# A minibinder against the bacterial protein aq_1857

The binder covers a patch of aq_1857 made of strand residues, neighboring loops and a short stretch of helix. Aromatic rings, prolines and valines give this surface a nonpolar middle, bordered by charged and polar side chains.

Target sequence: MQEQAQQFIFKVTDKAVEEIKKVAQENNIENPILRIRVVPGGCSGFQYAMGFDDTVEEGDHVFEYDGVKVVIDPFSMPYVNGAELDYVVDFMGGGFTIRNPNATGSCGCGSSFSCG

Starting binder, 75 residues: SNMSKYARERIAMLEEEAEGGSPKLKELLRAYKELAERNMKAAQKLFMDVWKVIASGDEKAADELIEKIRAIINQ

Predicted complex (target, then binder):
């Protein structure tokens, strides 16, 4: 019996794309690849780690929005399927956030942002 | 392959967390490693559940997860 292909969804808002491009330019990265990982930790049991990467690896899920690639490894993908990356600005400053229908906690995503 | 790279990284996380753990938690780790060899998609979906059980040291939850893993392997 053939195994059916699984469809994965990850959304990136226009504001997140704009901010990724801005940070990439500030770091002299011409073709930004933003890697998102789900790792153990945080008060909800997992947390996000985000950073620029130089490569797309075999098995990565790639989501492209307006010239920005967001890549998610196959171990992370099930936990963020259907999620959305946004950039939210408040009176204390701006930050990336992930709205994830699979998450039950209210803790924010990981705050680190690095070039890989 | 790169799939093997990601699996190695994730298994290393479990090994570190299971260090000094009870025999039951080490049994769970061995079951997970077998799952990763036999059914990579299931291993990808169960990683966080396995990690949480190893990190908490909950041996009853470990027994339950071992049985779930063995059932998947034997499908």
């Amino acid at each position: 019996m053939q195994e059916q292909a699984q469809q994965f969804i990850f959304k990136v808002t226009d504001k997140a794309v704009e901010e990724i491009k801005k940070v990439a330019q500030e770091n002299n990265i011409e073709n930004p690849i933003l890697r998102i990982r789900v790792v153990p930790g945080g008060c909800s049991g997992f947390q996000y780690a985000m950073g620029f990467d130089d490569t797309v690896e075999e098995g990565d899920h790639v989501f492209e929005y307006d010239g920005v690639k967001v890549v998610i490894d196959p171990f992370s993908m099930p936990y963020v399927n259907g999620a959305e990356l946004d950039y939210v600005v408040d009176f204390m400053g701006g930050g990336f956030t992930i709205r994830n229908p699979n998450a039950t906690g209210s803790c924010g995503c990981g705050s680190s942002f690095s070039c890989g | 392959s790169n799939m093997s790279k990601y699996a190695r990284e994730r298994i290393a996380m479990l090994e570190e967390e299971a260090e000094g753990g009870s025999p039951k938690l080490k049994e769970l780790l061995r079951a997970y490693k077998e799952l990763a060899e036999r059914n990579m998609k299931a291993a990808q979906k169960l990683f966080m559940d396995v990690w949480k059980v190893i990190a908490s040291g909950d041996e009853k939850a470990a027994d339950e997860l071992i049985e779930k893993i063995r059932a998947i392997i034997n499908q």

All structures here are models, and every effect on binding is a computed estimate that no experiment has checked.

The starting binder uses its first and third helices. The first meets the target's Arg35, Arg37, Glu57, Asp60 and Asp73, the third lies across Pro40, Phe46, Pro78 and Tyr79, and both touch Phe75. Each mutant carries one or more swaps in the binder and is compared with the template, the best design up to that point.

## 1. S1Y, Q44Y and M48V

The mutant with S1Y, Q44Y and M48V ranks far worse, and no reliable binding pose emerges. In the template, Ser1 has no lasting target contact, Gln44 rests against the target's Pro74 and Phe75, and Met48 reaches its Val38, Val39, Pro40, Phe46 and Tyr79. Valine may be too short for that nonpolar cluster and tyrosine too bulky at 44, but their effects cannot be separated.

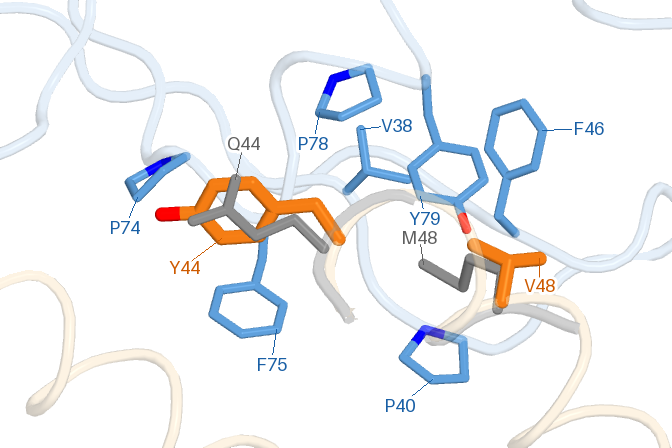
M48V and Q44Y overlaid on the template's pose near Pro40, Phe46, Phe75 and Tyr79, with old side chains gray, new ones orange and target residues blue. The close-ups each come from a single predicted structure, whose polar contacts are dashed; the description keeps to bonds found in a majority of the models.

## 2. K5V and K41I

Combining K5V with K41I has a strongly negative predicted effect. The binder's Lys5 and Lys41 form salt bridges with the target's Glu57 and Glu3, respectively, which neither nonpolar replacement can do. That loss may help explain why the mutant cannot be placed with confidence.

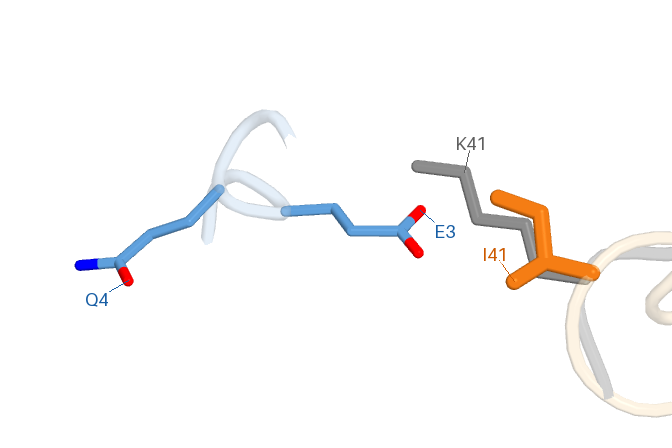
K41I overlaid on the template's pose, beside target Glu3 and Gln4.

## 3. Y6I and Q44N

With Y6I and Q44N, the design ranks far worse and its pose is uncertain. The template's Tyr6 hydrogen-bonds to target Arg35 and Asp60 while lying against Glu57, Pro74 and Phe75, among others. Isoleucine has neither the ring nor the hydroxyl for this double role. Asparagine keeps the amide at 44 but shortens its reach, so either swap could contribute.

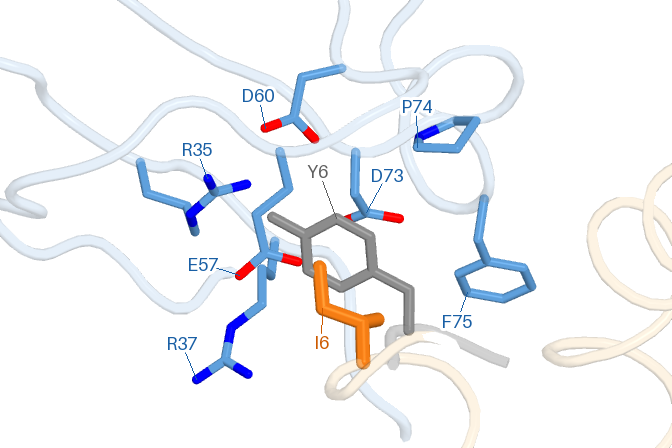
Y6I with target Arg35, Asp60, Pro74 and Phe75.

## 4. R10V, K41N and K45F

The predicted effect of R10V, K41N and K45F is strongly negative, leaving no trustworthy pose. Although close to the like charge of target Arg37, the binder's Arg10 pairs with Asp73, hydrogen-bonds to Ser76 and the Val38 backbone, and leans on Phe75. Valine cannot supply those polar bonds. The other swaps remove the charge that pairs with target Glu3 and alter the side chain against Pro78, so the cause is unresolved.

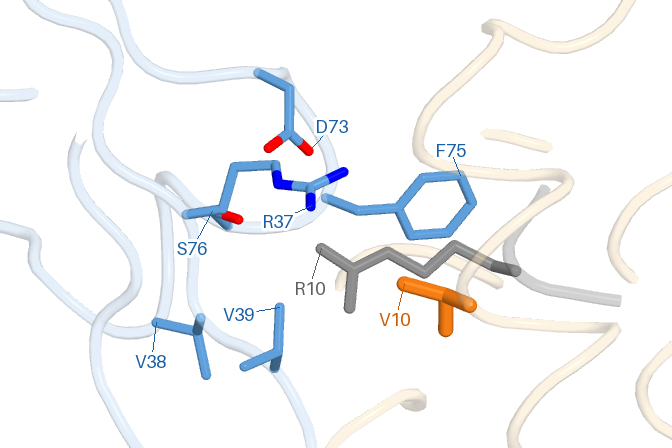
R10V near target Arg37, Asp73, Phe75 and Ser76.

## 5. A7M

A7M on its own ranks far worse, and the model finds no dependable placement. The binder's Ala7 sits directly against target Phe75. The likely reading is that the ring leaves room for a methyl group and little more, so methionine keeps the first helix from seating.

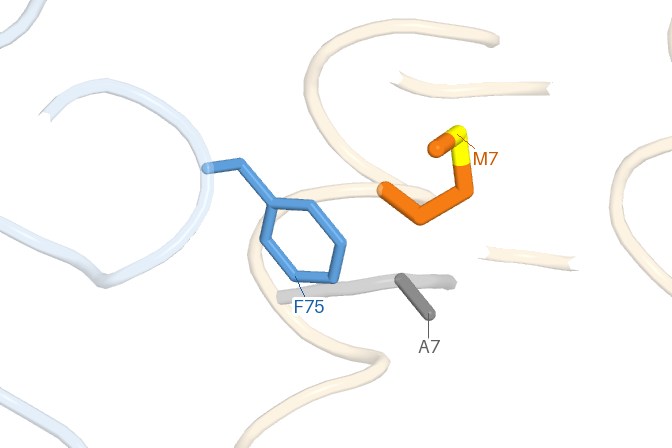
A7M beside target Phe75.

## 6. M13I and K41N

The M13I and K41N mutant ranks worse. Its Ile13 touches target Pro40 as methionine did, while Asn41 gives up the Glu3 salt bridge and gains no lasting partner. The lost bridge is a plausible cost, though not an isolated one. A pose survives here, so K41N alone probably does not explain mutant 4.

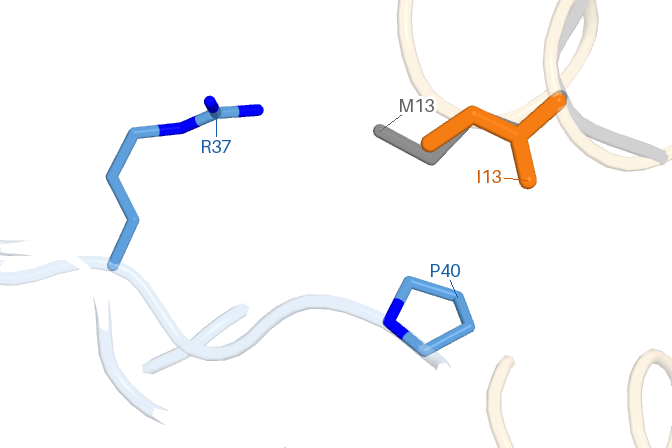
M13I near target Arg37 and Pro40.

## 7. R10E, K41T and M48I

Together, R10E, K41T and M48I rank far worse, with no credible pose. Glutamate at 10 would face target Asp73 with a like charge, and threonine at 41 cannot form a salt bridge with Glu3. Isoleucine keeps position 48 nonpolar, but its branched shape may fit less well than flexible methionine.

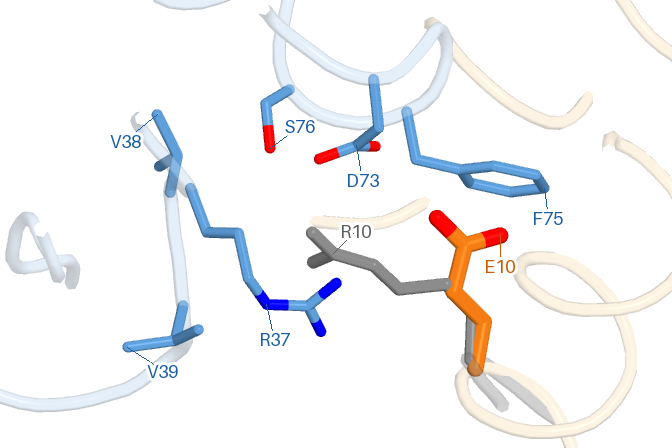
R10E overlaid on the template's pose near target Arg37, Asp73 and Ser76.

## 8. K41Y

For K41Y alone, the predicted effect is strongly negative. The binder's new tyrosine trades the salt bridge with target Glu3 for a hydrogen bond and close contact with Gln6. Lysine appears better suited here, but mutant 6 loses the same bridge at less cost, so the contacts do not account for the size of the drop.

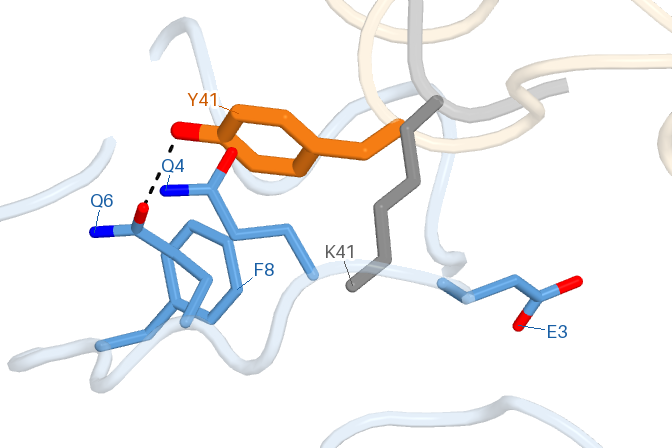
K41Y with target Glu3, Gln4, Gln6 and Phe8.

## 9. Y6N, M48N and D49E

A mutant carrying Y6N, M48N and D49E ranks far worse and cannot be positioned reliably. Asparagine can hydrogen-bond, but it lacks the reach and ring of the binder's Tyr6, and at 48 it offers an amide to a nonpolar cluster. These seem likelier causes than lengthening Asp49, which only grazes target Tyr79.

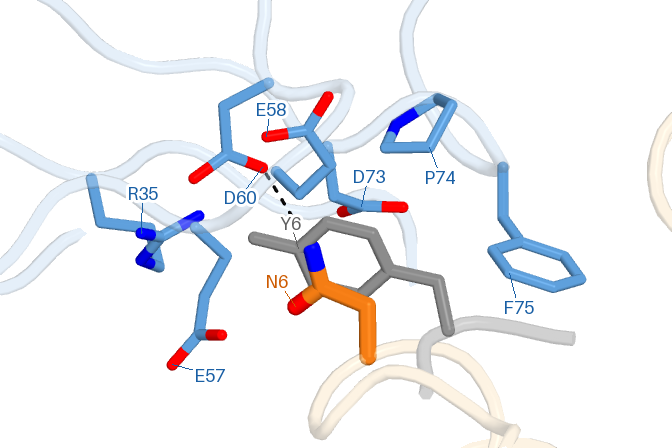
Y6N near target Arg35, Asp60, Pro74 and Phe75.

## 10. W51Y

W51Y ranks better, and this mutant becomes the template. The binder's Tyr51 rests on target Pro40 just as tryptophan did, while its Glu9 loses a salt bridge with target Arg37. Aromatic faces pair well with proline, and the smaller ring may fit more comfortably, but the contacts themselves do not explain the gain.

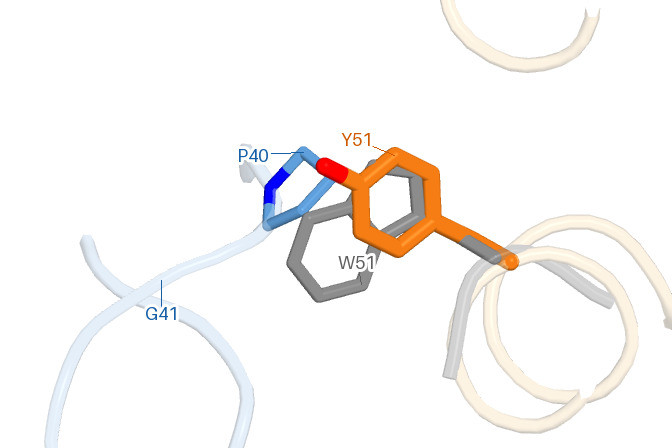
W51Y beside target Pro40 and Gly41.

## 11. F47M and K52E

Adding F47M and K52E gives a strongly negative predicted effect. The binder's Met47 keeps the phenylalanine's contacts with target Pro40 and Phe75 and adds Val39 and Tyr79, whereas Glu52 loses the lysine's contact with Gly45.

The first helix changes too. Its Glu9 regains target Arg37, Arg10 reaches Pro40 and Met13 reaches Val39, but Tyr6 loses Glu57 and Asp60, including the hydrogen bond to the latter. The new contacts may not make up for that loosened tyrosine.

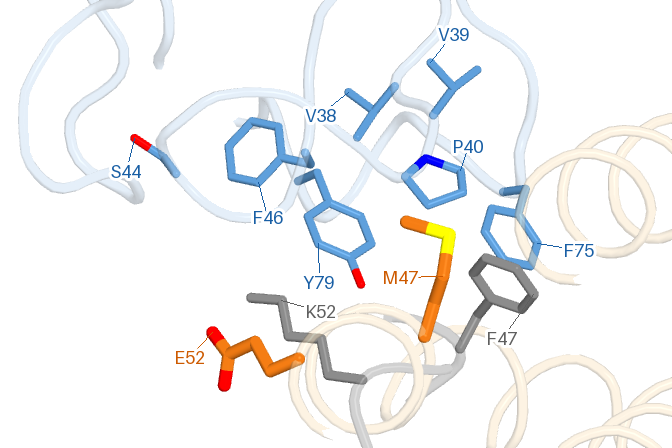
F47M and K52E near target Val39, Pro40, Phe46, Phe75 and Tyr79.

## 12. R10Y, K45E and F47Y

The predicted effect of R10Y, K45E and F47Y is positive, and all three join Tyr51 in the template. The binder's Tyr10 hydrogen-bonds to target Asp73 and Ser76 and lies against Phe75. It gives up arginine's salt bridge and its bond to the Val38 backbone, but no longer puts a positive charge beside Arg37, which may help.

Glu45 keeps the contact with target Pro78 and the backbone hydrogen bond to Tyr79, neither of which needs a particular charge. Tyr47 stays on Phe75 but leaves Pro40. The binder's Met13 also leaves Pro40, and its Met48 leaves Phe46. The gain belongs to the swaps as a set.

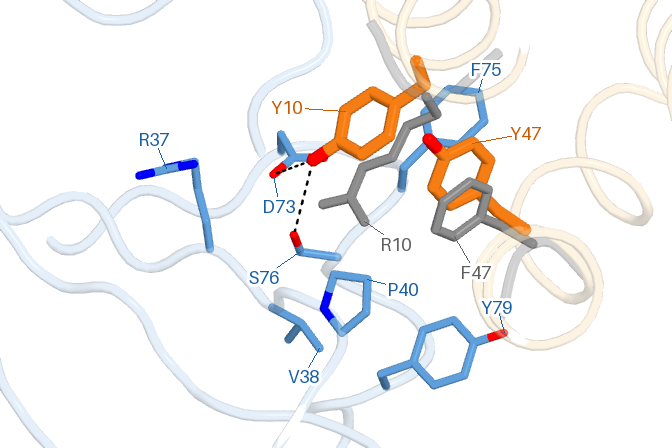
R10Y and F47Y with target Arg37, Asp73, Phe75 and Ser76.

## 13. M40Y and Y51E

Pairing M40Y with Y51E ranks far worse and leaves the pose unresolved. Tyrosine at 40 may crowd target Phe75, which the methionine touches. Glutamate at 51 replaces the ring over target Pro40 with a charge, probably a poor cover for a nonpolar surface.

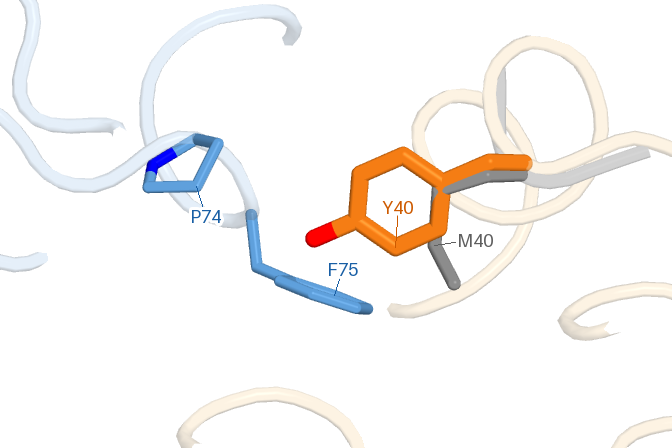
M40Y overlaid on the template's pose beside target Pro74 and Phe75.

## 14. G21A

G21A ranks about the same, so the template keeps its glycine. Neither residue makes a lasting target contact from this binder loop, consistent with a neutral predicted effect.

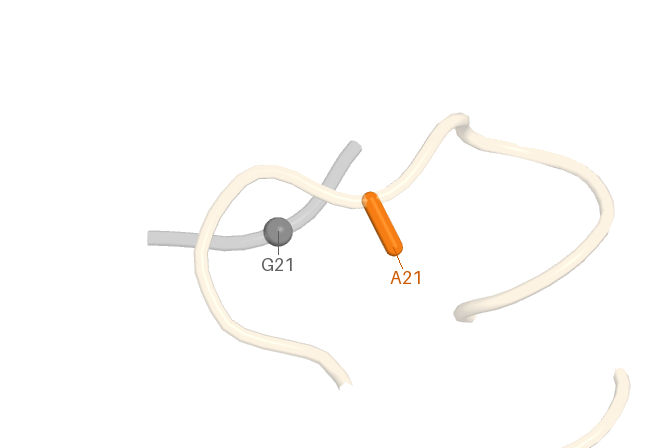
G21A, with no target residue near enough to show.

## 15. Y10M, K41I and L46A

With Y10M, K41I and L46A, the predicted effect is strongly negative and no firm pose remains. Methionine cannot reproduce the hydrogen bonds from the binder's Tyr10 to target Asp73 and Ser76. Nor can isoleucine replace the one that Lys41 makes to target Gln6 in this template. Leu46 only brushes target Tyr79, so the polar losses are the stronger suspects.

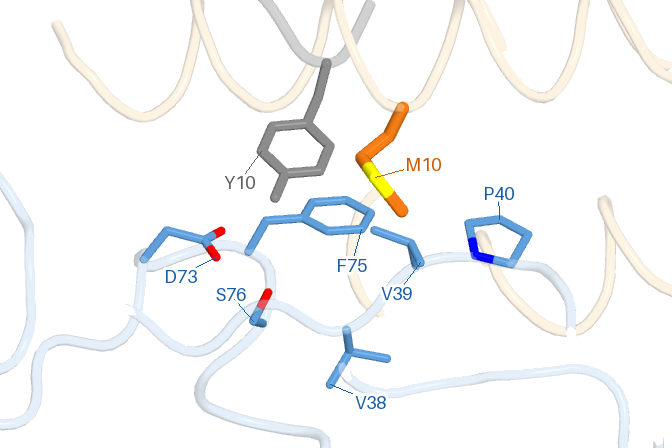
Y10M near target Asp73, Phe75 and Ser76.

## 16. A43M and Y47D

The A43M and Y47D mutant ranks far worse, without a convincing placement. Both swaps border target Phe75, which the binder's Ala43 skims and its Tyr47 presses against. Aspartate puts a short, charged group where a ring was, and methionine may add more bulk than the space allows.

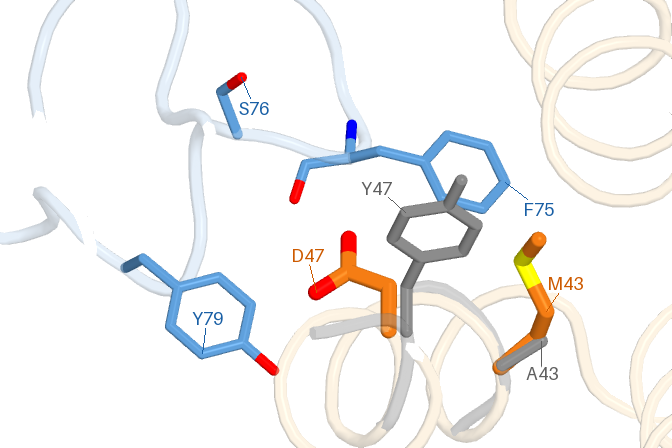
Y47D and A43M overlaid on the template's pose near target Phe75, Ser76 and Tyr79.

## 17. M40E and K52L

M40E with K52L ranks better, and both are carried into the template. The binder's Leu52 lies against target Phe46, whereas lysine touched Gly45, and its Met48 regains Phe46. Glu40 makes only glancing contact with target Phe75, so methionine's closer contact seems dispensable. Better nonpolar cover of Phe46 is a reasonable explanation, though neither swap is tried alone.

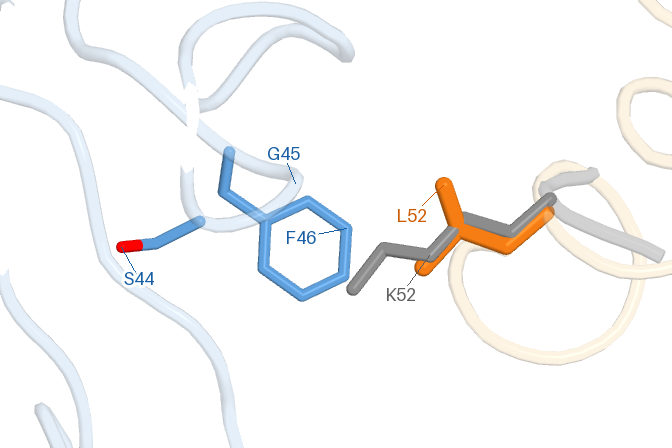
K52L with target Ser44, Gly45 and Phe46.

## 18. Q44L and L46W

Introducing Q44L and L46W has a strongly negative predicted effect, and the pose becomes unreliable. Leucine puts a branched, nonpolar group where the binder's Gln44 meets target Pro74 and Phe75, while tryptophan adds bulk near target Tyr79. Tyrosine, asparagine and leucine at 44 all appear in lower-ranked mutants, suggesting that glutamine's shape matters, but each comes with other swaps.

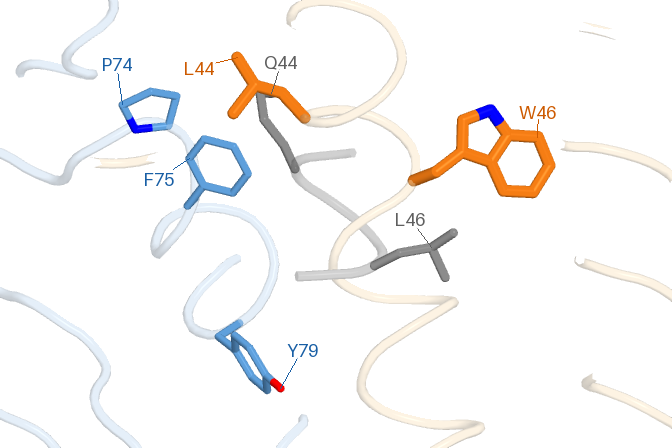
Q44L and L46W near target Pro74, Phe75 and Tyr79.

## 19. A7L and L52M

The mutant bearing A7L and L52M ranks far worse and yields no secure pose. Methionine keeps position 52 nonpolar, though it may meet target Phe46 differently. Leucine enlarges the binder's Ala7 against target Phe75 and is the likelier cause, since enlarging that residue alone has the same outcome in mutant 5.

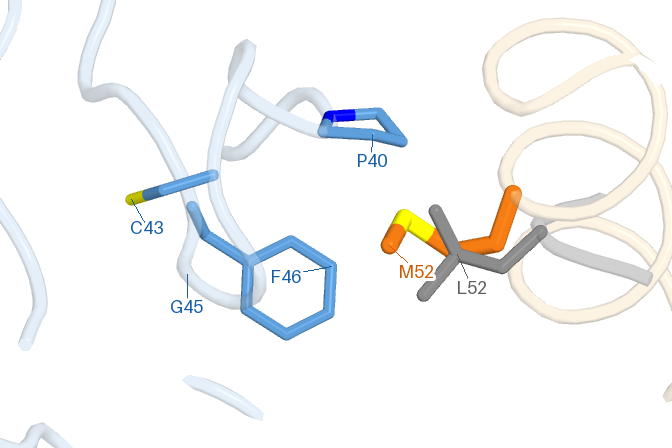
L52M near target Pro40, Cys43, Gly45 and Phe46.

## What this target wants from a binder

The best design is mutant 17, which carries R10Y, M40E, K45E, F47Y, W51Y and K52L. It ranks far better than the starting binder, and its interface is predicted with confidence.

Final sequence: SNMSKYAREYIAMLEEEAEGGSPKLKELLRAYKELAERNEKAAQELYMDVYLVIASGDEKAADELIEKIRAIINQ

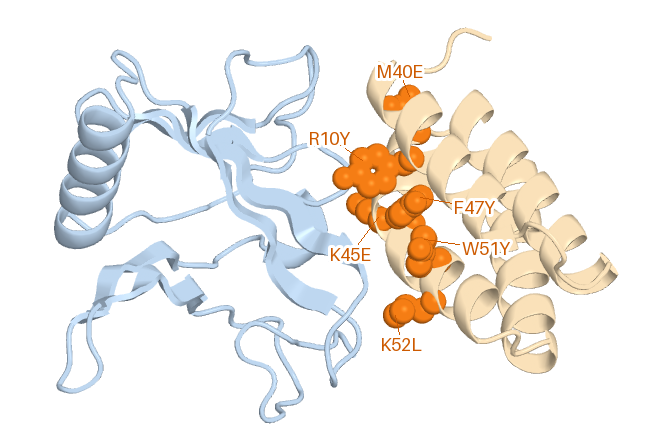
The whole final complex, with the target pale blue, the binder pale orange and side chains that differ from the start as orange spheres.

The predictions favor a close fit around target Phe75, which the binder surrounds with Tyr6, Ala7, Tyr10, Gln44 and Tyr47. The preferred arrangement has a very small side chain at 7, glutamine at 44 and a ring at 47.

At the polar border, they favor tyrosines that combine ring contact with hydrogen bonding. In the final model, Tyr6 bonds to target Arg35 and Asp60, and Tyr10 to Arg37, Asp73 and Ser76. The binder's Lys5 adds a salt bridge with target Glu57.

Along the third helix, they favor flexible methionine at 48 for target Val38, Pro40, Phe46 and Tyr79, tyrosine at 51 over Pro40, and leucine at 52 against Phe46. Position 45 touches target Pro78 and bonds to Tyr79 through the backbone with either lysine or glutamate.

The clearest changes to avoid, each unfavorable in the models on its own, are methionine at binder position 7 and tyrosine in place of Lys41. Combined swaps also argue, less directly, against any other loss of Lys41, replacing Met48, removing hydrogen-bonding groups at 6 or 10, and putting acidic side chains at 10, 47, 51 or 52.